# Shaping a nanobody against Cmr5

The target was Cmr5, a CRISPR type III-B/RAMP module-associated protein from Archaeoglobi, or possibly one domain of it: MRMFDKFGKACELLKDIPIAKEEKEGEKKEGEVTKSFLRKVYELLYEAEGKEDYILSVGYMVARKKSRHSVEFYKRLKNIVNSLSGDWDKVREDLRGMLEQVIKIGYIRAELGEDVCKKP

The starting binder was a 116-residue nanobody: EVQLVESGGGQVETGGSLRLSCQASGSISDFDLVAWFRQRPGKEREFVATIVNILNSETYGSSVKGRFTISRDNAKSTVYLQMNSLKPEDTAVYYCYAGNSYRNSWGQGTQVTVSS

Backbone model:
Amino acid sequence: MRMFDKFGKACELLKDIPIAKEEKEGEKKEGEVTKSFLRKVYELLYEAEGKEDYILSVGYMVARKKSRHSVEFYKRLKNIVNSLSGDWDKVREDLRGMLEQVIKIGYIRAELGEDVCKKP
Amino acid sequence: EVQLVESGGGQVETGGSLRLSCQASGSISDFDLVAWFRQRPGKEREFVATIVNILNSETYGSSVKGRFTISRDNAKSTVYLQMNSLKPEDTAVYYCYAGNSYRNSWGQGTQVTVSS
């Protein structure tokens, strides 16, 4: 049985994506990947009733204020979710663990300027 | 404004231990993370350890991993750094940090000196 690499997948998901602290209203940087964006991606998992519901929910959020980076994030996330098998409870648990790493990596990058994915 | 005040620094021999404290004047649970940085003589300030508050998840710089432990007590608005197996290279001014999207705060720093 192959174990799901939560940290490795989180690093793949965020590779080369800048993480901003927060979007300012009226700024031209609408749809940037921010700490709030990552938090919302994490929170949508708790509300979702299946893989397709989750993908649709994140896709809807991205479509409202998309940028190149948020669209790339979404494409990668969709591929990861679609690669997981098993019932929704198992898939959600694996995704939860990965998204916790995404939150950790993203917050550290945004607040501290550190990239834990570049360390062995 | 939340003020951060470090304490617990001092002089210790190689292999020794120290525990740093960082007292906040208000709630630290509203920040996205709390952290420790240090500035070694002649070097830029560098990352030591952090807790991402929503996850209660710790992360360490490679030079201190396995030797240092960050922790916090939200009821006391205090952040800690337990420093074990200290080396002369750990000699630095240690700074406490707390931040979110709207504000951040730094402490004034506390000196740690590790003698050979």

The site was mostly helical. Target I103, Y107, I108 and L112 offered hydrophobic surface among the charged K35, R39, E100, K104 and E111, while target loops contributed K21, E22 and E114.

All structures and binding outcomes here were predictions, with no measurements behind them. Numbering runs sequentially along each chain, not by an antibody scheme. Each mutant was made from the incumbent, the best binder so far.

## 1. D32F

Binder D32, in CDR1, formed a salt bridge with target K35 and lay against Y107, close to the like-charged E111. D32F greatly weakened predicted binding. No reliable pose emerged, but losing the salt bridge probably outweighed any relief from repulsion.

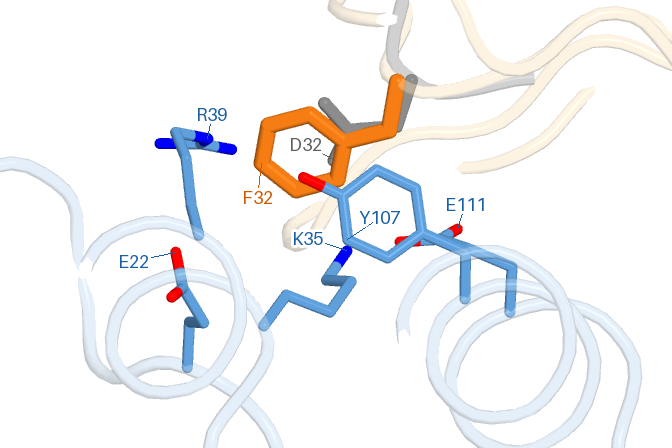
D32F is shown near target K35, Y107 and E111, with the old side chain gray, the new one orange and target residues blue. These views use one predicted model apiece and draw its polar contacts as dashes; the discussion ignores those that don't recur across predictions.

## 2. T59I + Y102F

T59, in CDR2, rested on target I108, and Y102, in CDR3, grazed target E22. The pair, placed in the incumbent, shifted modelled binding unfavorably. Both mutations removed a hydroxyl, but the uncertain pose offered no explanation.

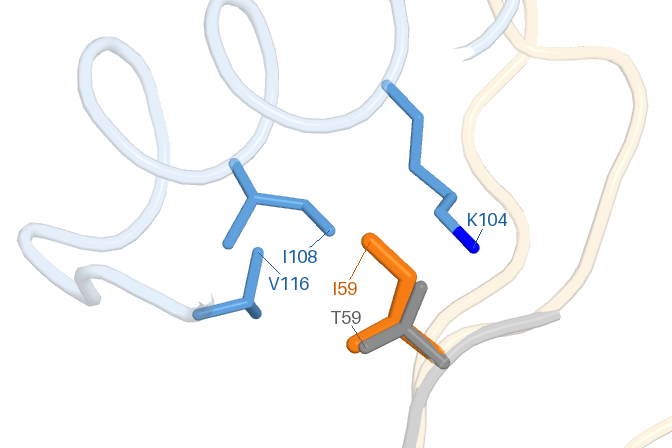
T59I is laid onto the incumbent's pose beside target K104 and I108.

## 3. I54F + L55Y

In CDR2, I54 touched target R39, while L55 met target E100, I103 and K104. Predicted affinity fell far below the incumbent's. The new contacts were unresolved; two added rings may have crowded the loop.

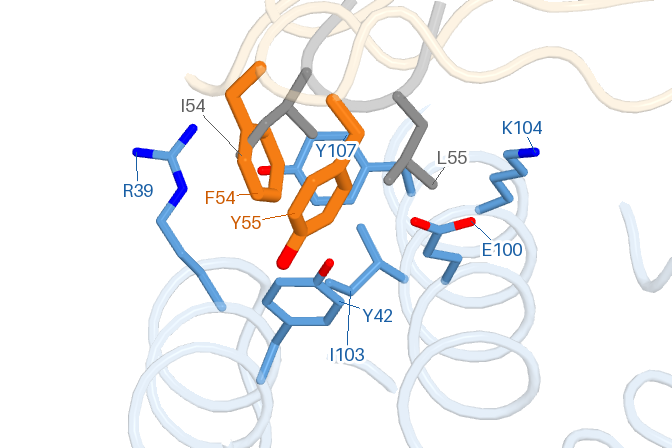
I54F + L55Y appears with target R39, Y42, E100 and I103.

## 4. L55F

L55, lying against target E100, I103 and K104, now changed alone. L55F improved predicted binding and was carried forward.

F55 kept target E100 and I103 and exchanged K104 for Y42. Elsewhere, binder T59 and the E58 backbone gained hydrogen bonds to target K104, as did binder S101 to target K35. The larger hydrophobic ring plausibly fitted better against Y42 and I103. The earlier setback with tyrosine could have reflected either its hydroxyl or the accompanying I54F.

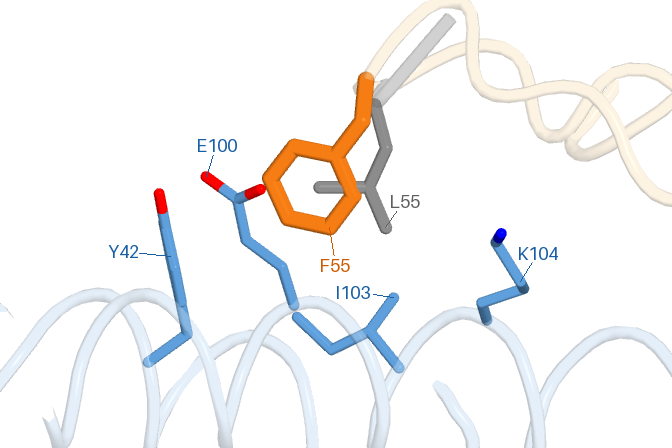
L55F is shown among target Y42, E100, I103 and K104.

## 5. T59W + Y97L

T59 hydrogen-bonded to target K104 and touched I108. Y97, in CDR3, bonded to the side chain and backbone of target E111 and leaned on L112. Together the mutations shifted computed binding very unfavorably. The binder could not be placed reliably, perhaps because the replacements disrupted hydrogen bonding at both positions.

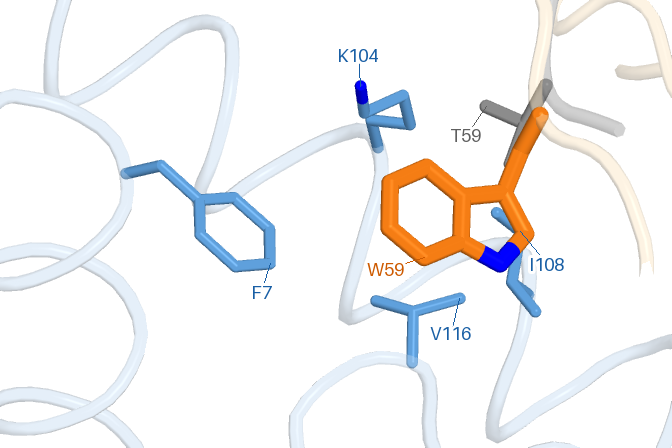
T59W appears with target F7, K104, I108 and V116.

## 6. S57D + S101A

S57 hydrogen-bonded to target K104. S101 bonded to target E22 and K35 and, through its backbone, E111. Expected affinity was greatly diminished. No dependable structure resulted, though the loss of either serine's hydroxyl was a possible cause.

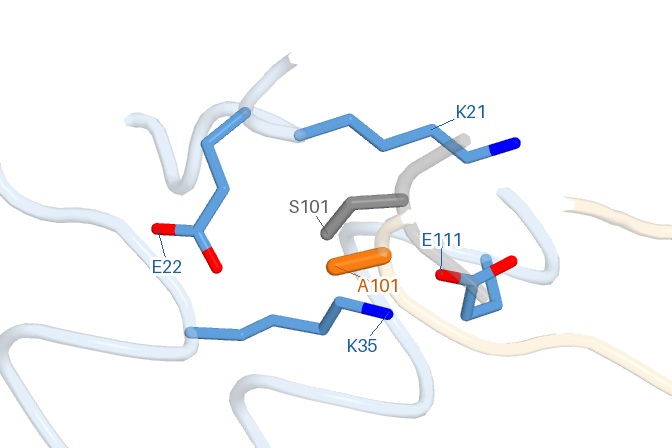
S101A is shown with target K21, E22, K35 and E111.

## 7. D32E + T50M

D32 paired with target K35, and T50 sat against target I108 and L112. The mutations sharply weakened predicted binding, leaving the pose in doubt. Charge was conserved, so extra length at either position may have been the problem.

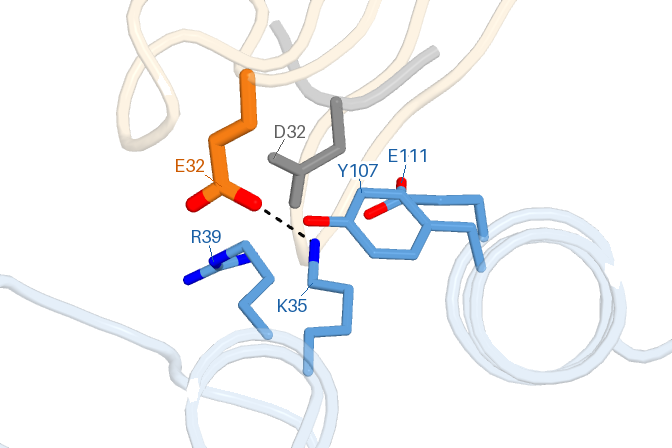
D32E appears beside target K35, Y107 and E111.

## 8. D32G + Y102V

D32 contacted target K35 and Y107, while Y102 now lay along target K24 and E25. In the incumbent, this pair moved modelled binding far in the unfavorable direction. Contacts could not be assigned, but both smaller residues presumably gave up interactions.

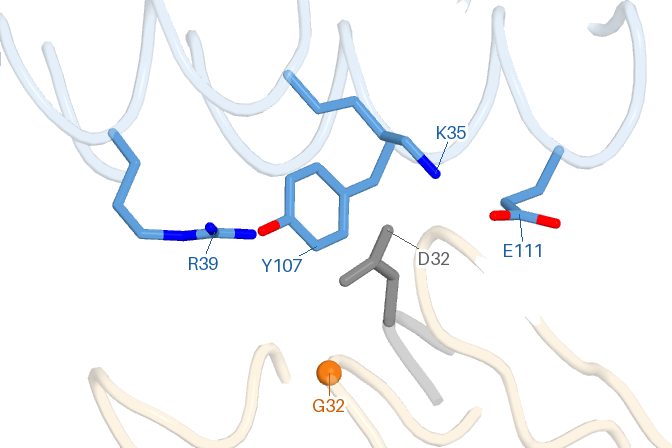
D32G is shown near target K35, Y107 and E111.

## 9. F55S + N104S

F55 nestled against target Y42, E100 and I103, whereas binder N104 had no steady partner. Predicted affinity dropped steeply. No trustworthy pose remained; losing the ring was the likelier cause, although it was not tested alone.

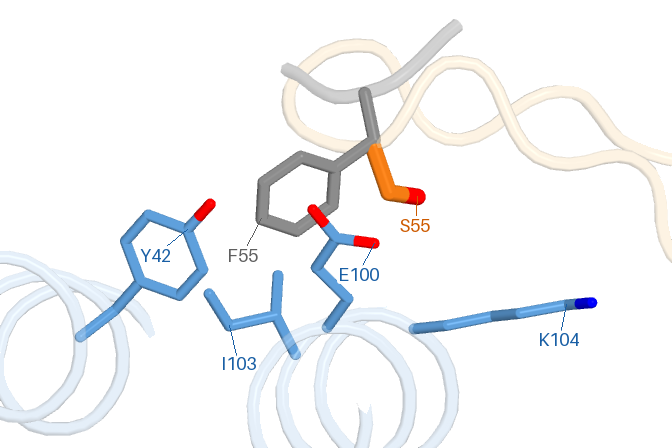
F55S appears among target Y42, E100 and I103.

## 10. G99K + Y102E

G99 brushed target E111, and Y102 lay on target K24 and E25. The mutations severely weakened computed binding. The geometry was uncertain, but lysine may have lacked room, or glutamate may have been repelled by the target's glutamate-rich loop.

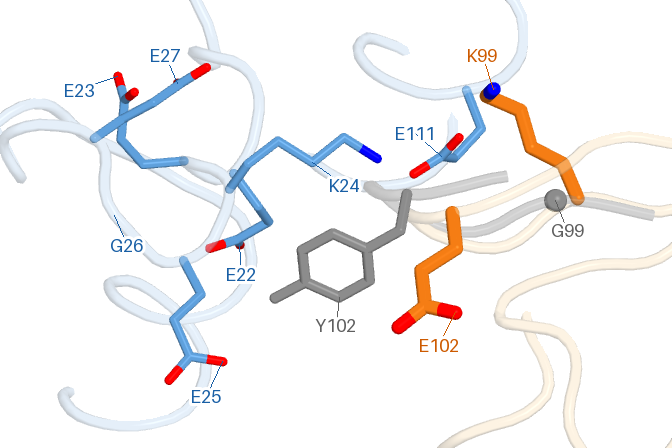
G99K + Y102E is shown with target E22, K24, E25 and E111.

## 11. D32F + G99W

D32 held its salt bridge to target K35, and G99 only skimmed target E111. Introducing both aromatics shifted predicted binding very unfavorably, with no clear pose. D32F had already been damaging alone, so tryptophan's share remained unknown.

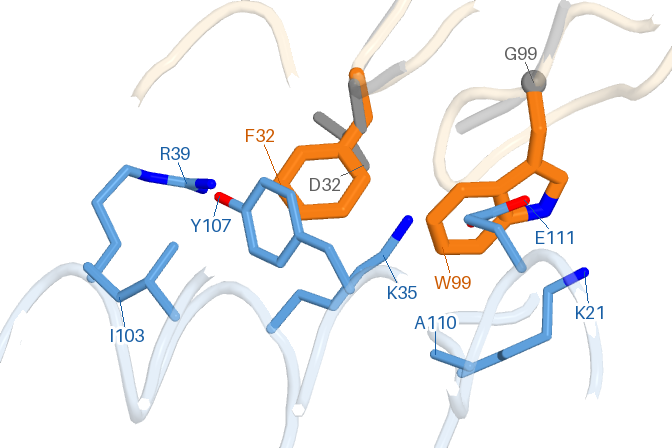
D32F + G99W is overlaid on the incumbent's pose near target K35, Y107 and E111.

## 12. A35S + N100R

A35 contacted target L112, while N100 lightly touched target K35 and E111. Modelled affinity was much diminished, and the interface could not be defined. A hydroxyl beside leucine, or a bulky arginine near lysine, might have been responsible.

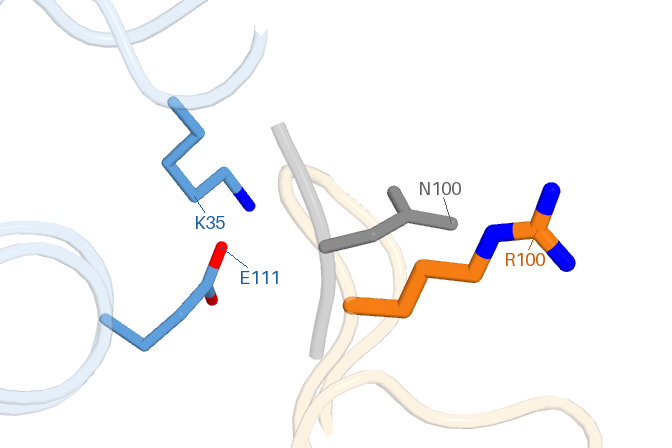
N100R appears beside target K35 and E111.

## 13. N104Q

N104, in CDR3, made no lasting target contact. N104Q had essentially no effect on predicted binding, and the incumbent stayed. Q104 just reached target E111, and binder S62 gained contact with target P120, but these additions apparently mattered little.

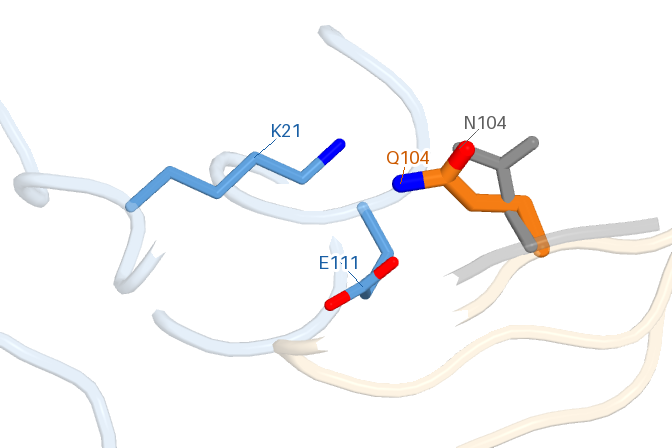
N104Q is shown with target K21 and E111.

## 14. I54K

I54 made glancing contacts with target R39, I103 and Y107. Placed in the incumbent, I54K shifted expected binding unfavorably. The pose was unreliable, but a positive charge plausibly suited neither the arginine nor its hydrophobic neighbours.

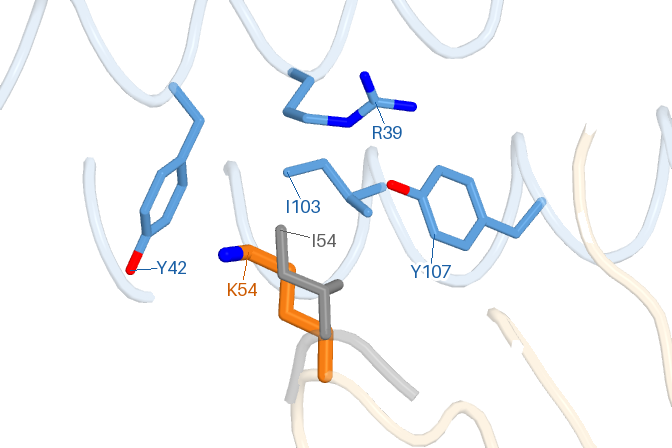
I54K appears among target R39, Y42, I103 and Y107.

## 15. V52L + S101D

V52 rested against target K104 and Y107, and the S101 side chain hydrogen-bonded to target E22 and K35. Predicted affinity improved, making this mutant the incumbent.

L52 kept the same partners. D101 formed a salt bridge with target K35 despite lying close to the acidic E22 and E111, while binder S57 lost its bond to target K104. The new charge pair, fuller packing by leucine, or both could have supplied the gain.

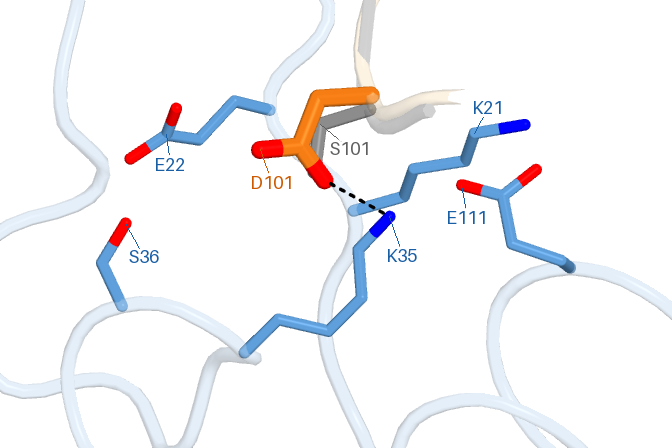
S101D is shown with target E22, K35 and E111.

## 16. D32F + S57D

D32 still engaged target K35 and Y107, while S57 now scarcely reached target K104. The pair greatly weakened modelled binding and gave no credible pose. Binder D101 apparently could not stand in for D32, although S57D may also have hurt.

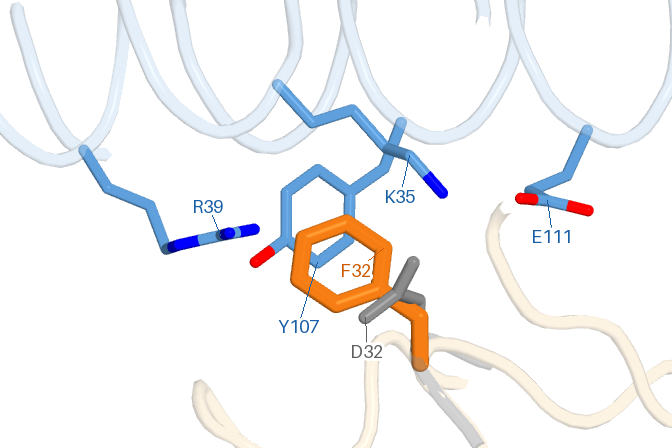
D32F is laid onto the incumbent's pose beside target K35, Y107 and E111.

## 17. D101R

D101 paired with target K35, near E22 and E111. Reversing its charge shifted predicted binding very unfavorably. New contacts were indeterminate, but the result suggested that complementing K35 mattered more than complementing the glutamates, or that arginine was too large.

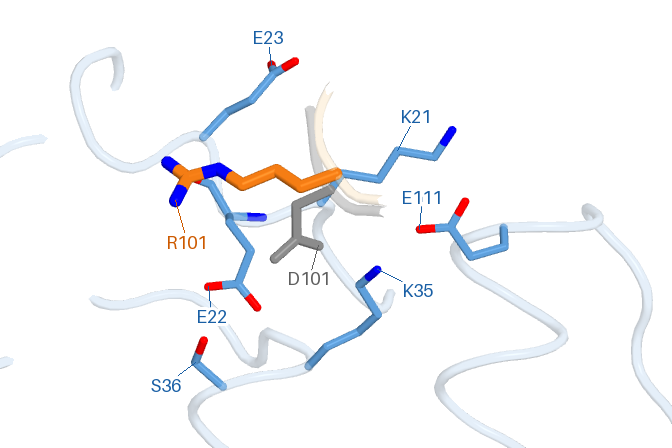
D101R appears with target E22, K35 and E111.

## 18. F55L + D101S

F55 contacted target Y42, E100 and I103, and D101 bridged to target K35. With both reverted, computed affinity fell far below the incumbent's, and the pose became doubtful. Only V52L remained, so that mutation seemed unable to sustain the gains alone.

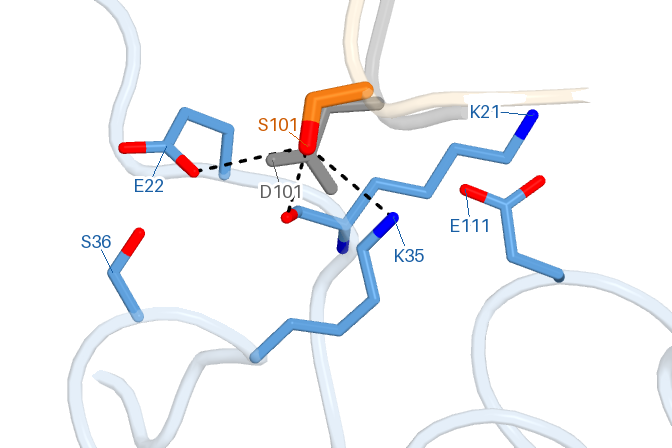
D101S is shown near target E22, K35 and E111.

## 19. N100K + N104Q

N100 lightly touched target K21, K35 and E111, and N104 grazed target K21. The pair greatly improved predicted binding and was kept.

The K100 backbone hydrogen-bonded to target E111, while Q104 still only brushed target K21. Binder D101 gained contact with target K21 and backbone-mediated hydrogen bonds with K21 and E22. Binder L33 lost target Y107, and binder Y97 lost its bond to the E111 side chain.

CDR3 seemed to settle better against the target loop. N104Q had been neutral in an earlier incumbent, which pointed toward N100K or the combination. Positive charge alone was a doubtful explanation, since the mutant containing N100R had fared badly.

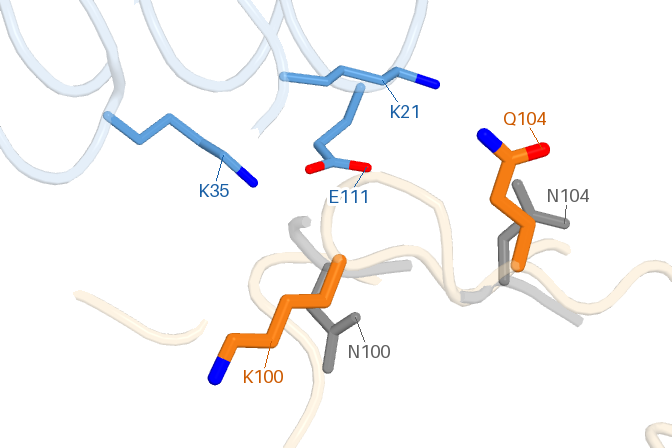
N100K + N104Q appears with target K21, K35 and E111.

## What the predictions favored

The best design carried V52L + L55F + N100K + S101D + N104Q. It was predicted to bind far better than the start, with moderate confidence in its interface.

Final sequence: EVQLVESGGGQVETGGSLRLSCQASGSISDFDLVAWFRQRPGKEREFVATILNIFNSETYGSSVKGRFTISRDNAKSTVYLQMNSLKPEDTAVYYCYAGKDYRQSWGQGTQVTVSS

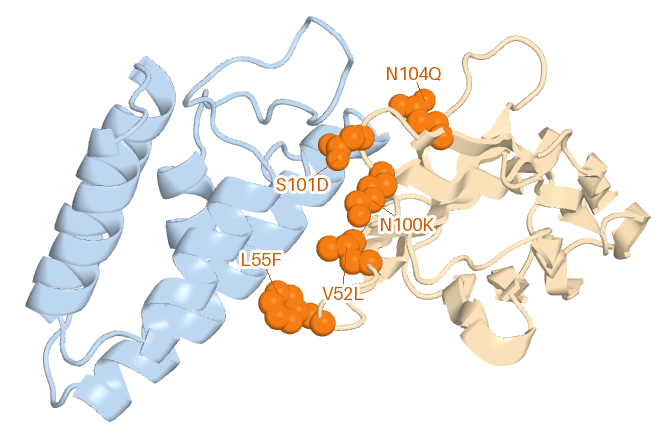
The final complex shows the target in pale blue and the binder in pale orange, with side chains changed from the start as orange spheres.

The predictions favored hydrophobic cover for the target helices: phenylalanine at binder position 55 against target Y42 and I103, and aliphatic residues at 52 and 54 against target Y107. Binder L33, A35, F37, F47, T50 and Y97 surrounded target L112, although none was tested alone.

They also favored short acidic side chains at binder positions 32 and 101, both paired with target K35. Hydrogen bonds ran from binder T59 to target K104, and from binder Y97 and the CDR3 backbone to target E111. Lysine at 100 was favored together with glutamine at 104, while binder Y102 lay along the target's K21 to E23 loop.

The clearest things to avoid were phenylalanine at binder position 32, lysine at 54 and arginine at 101. Paired mutations also cautioned, less directly, against added bulk at 50, 59 or 99 and against removing the rings at 55, 97 or 102.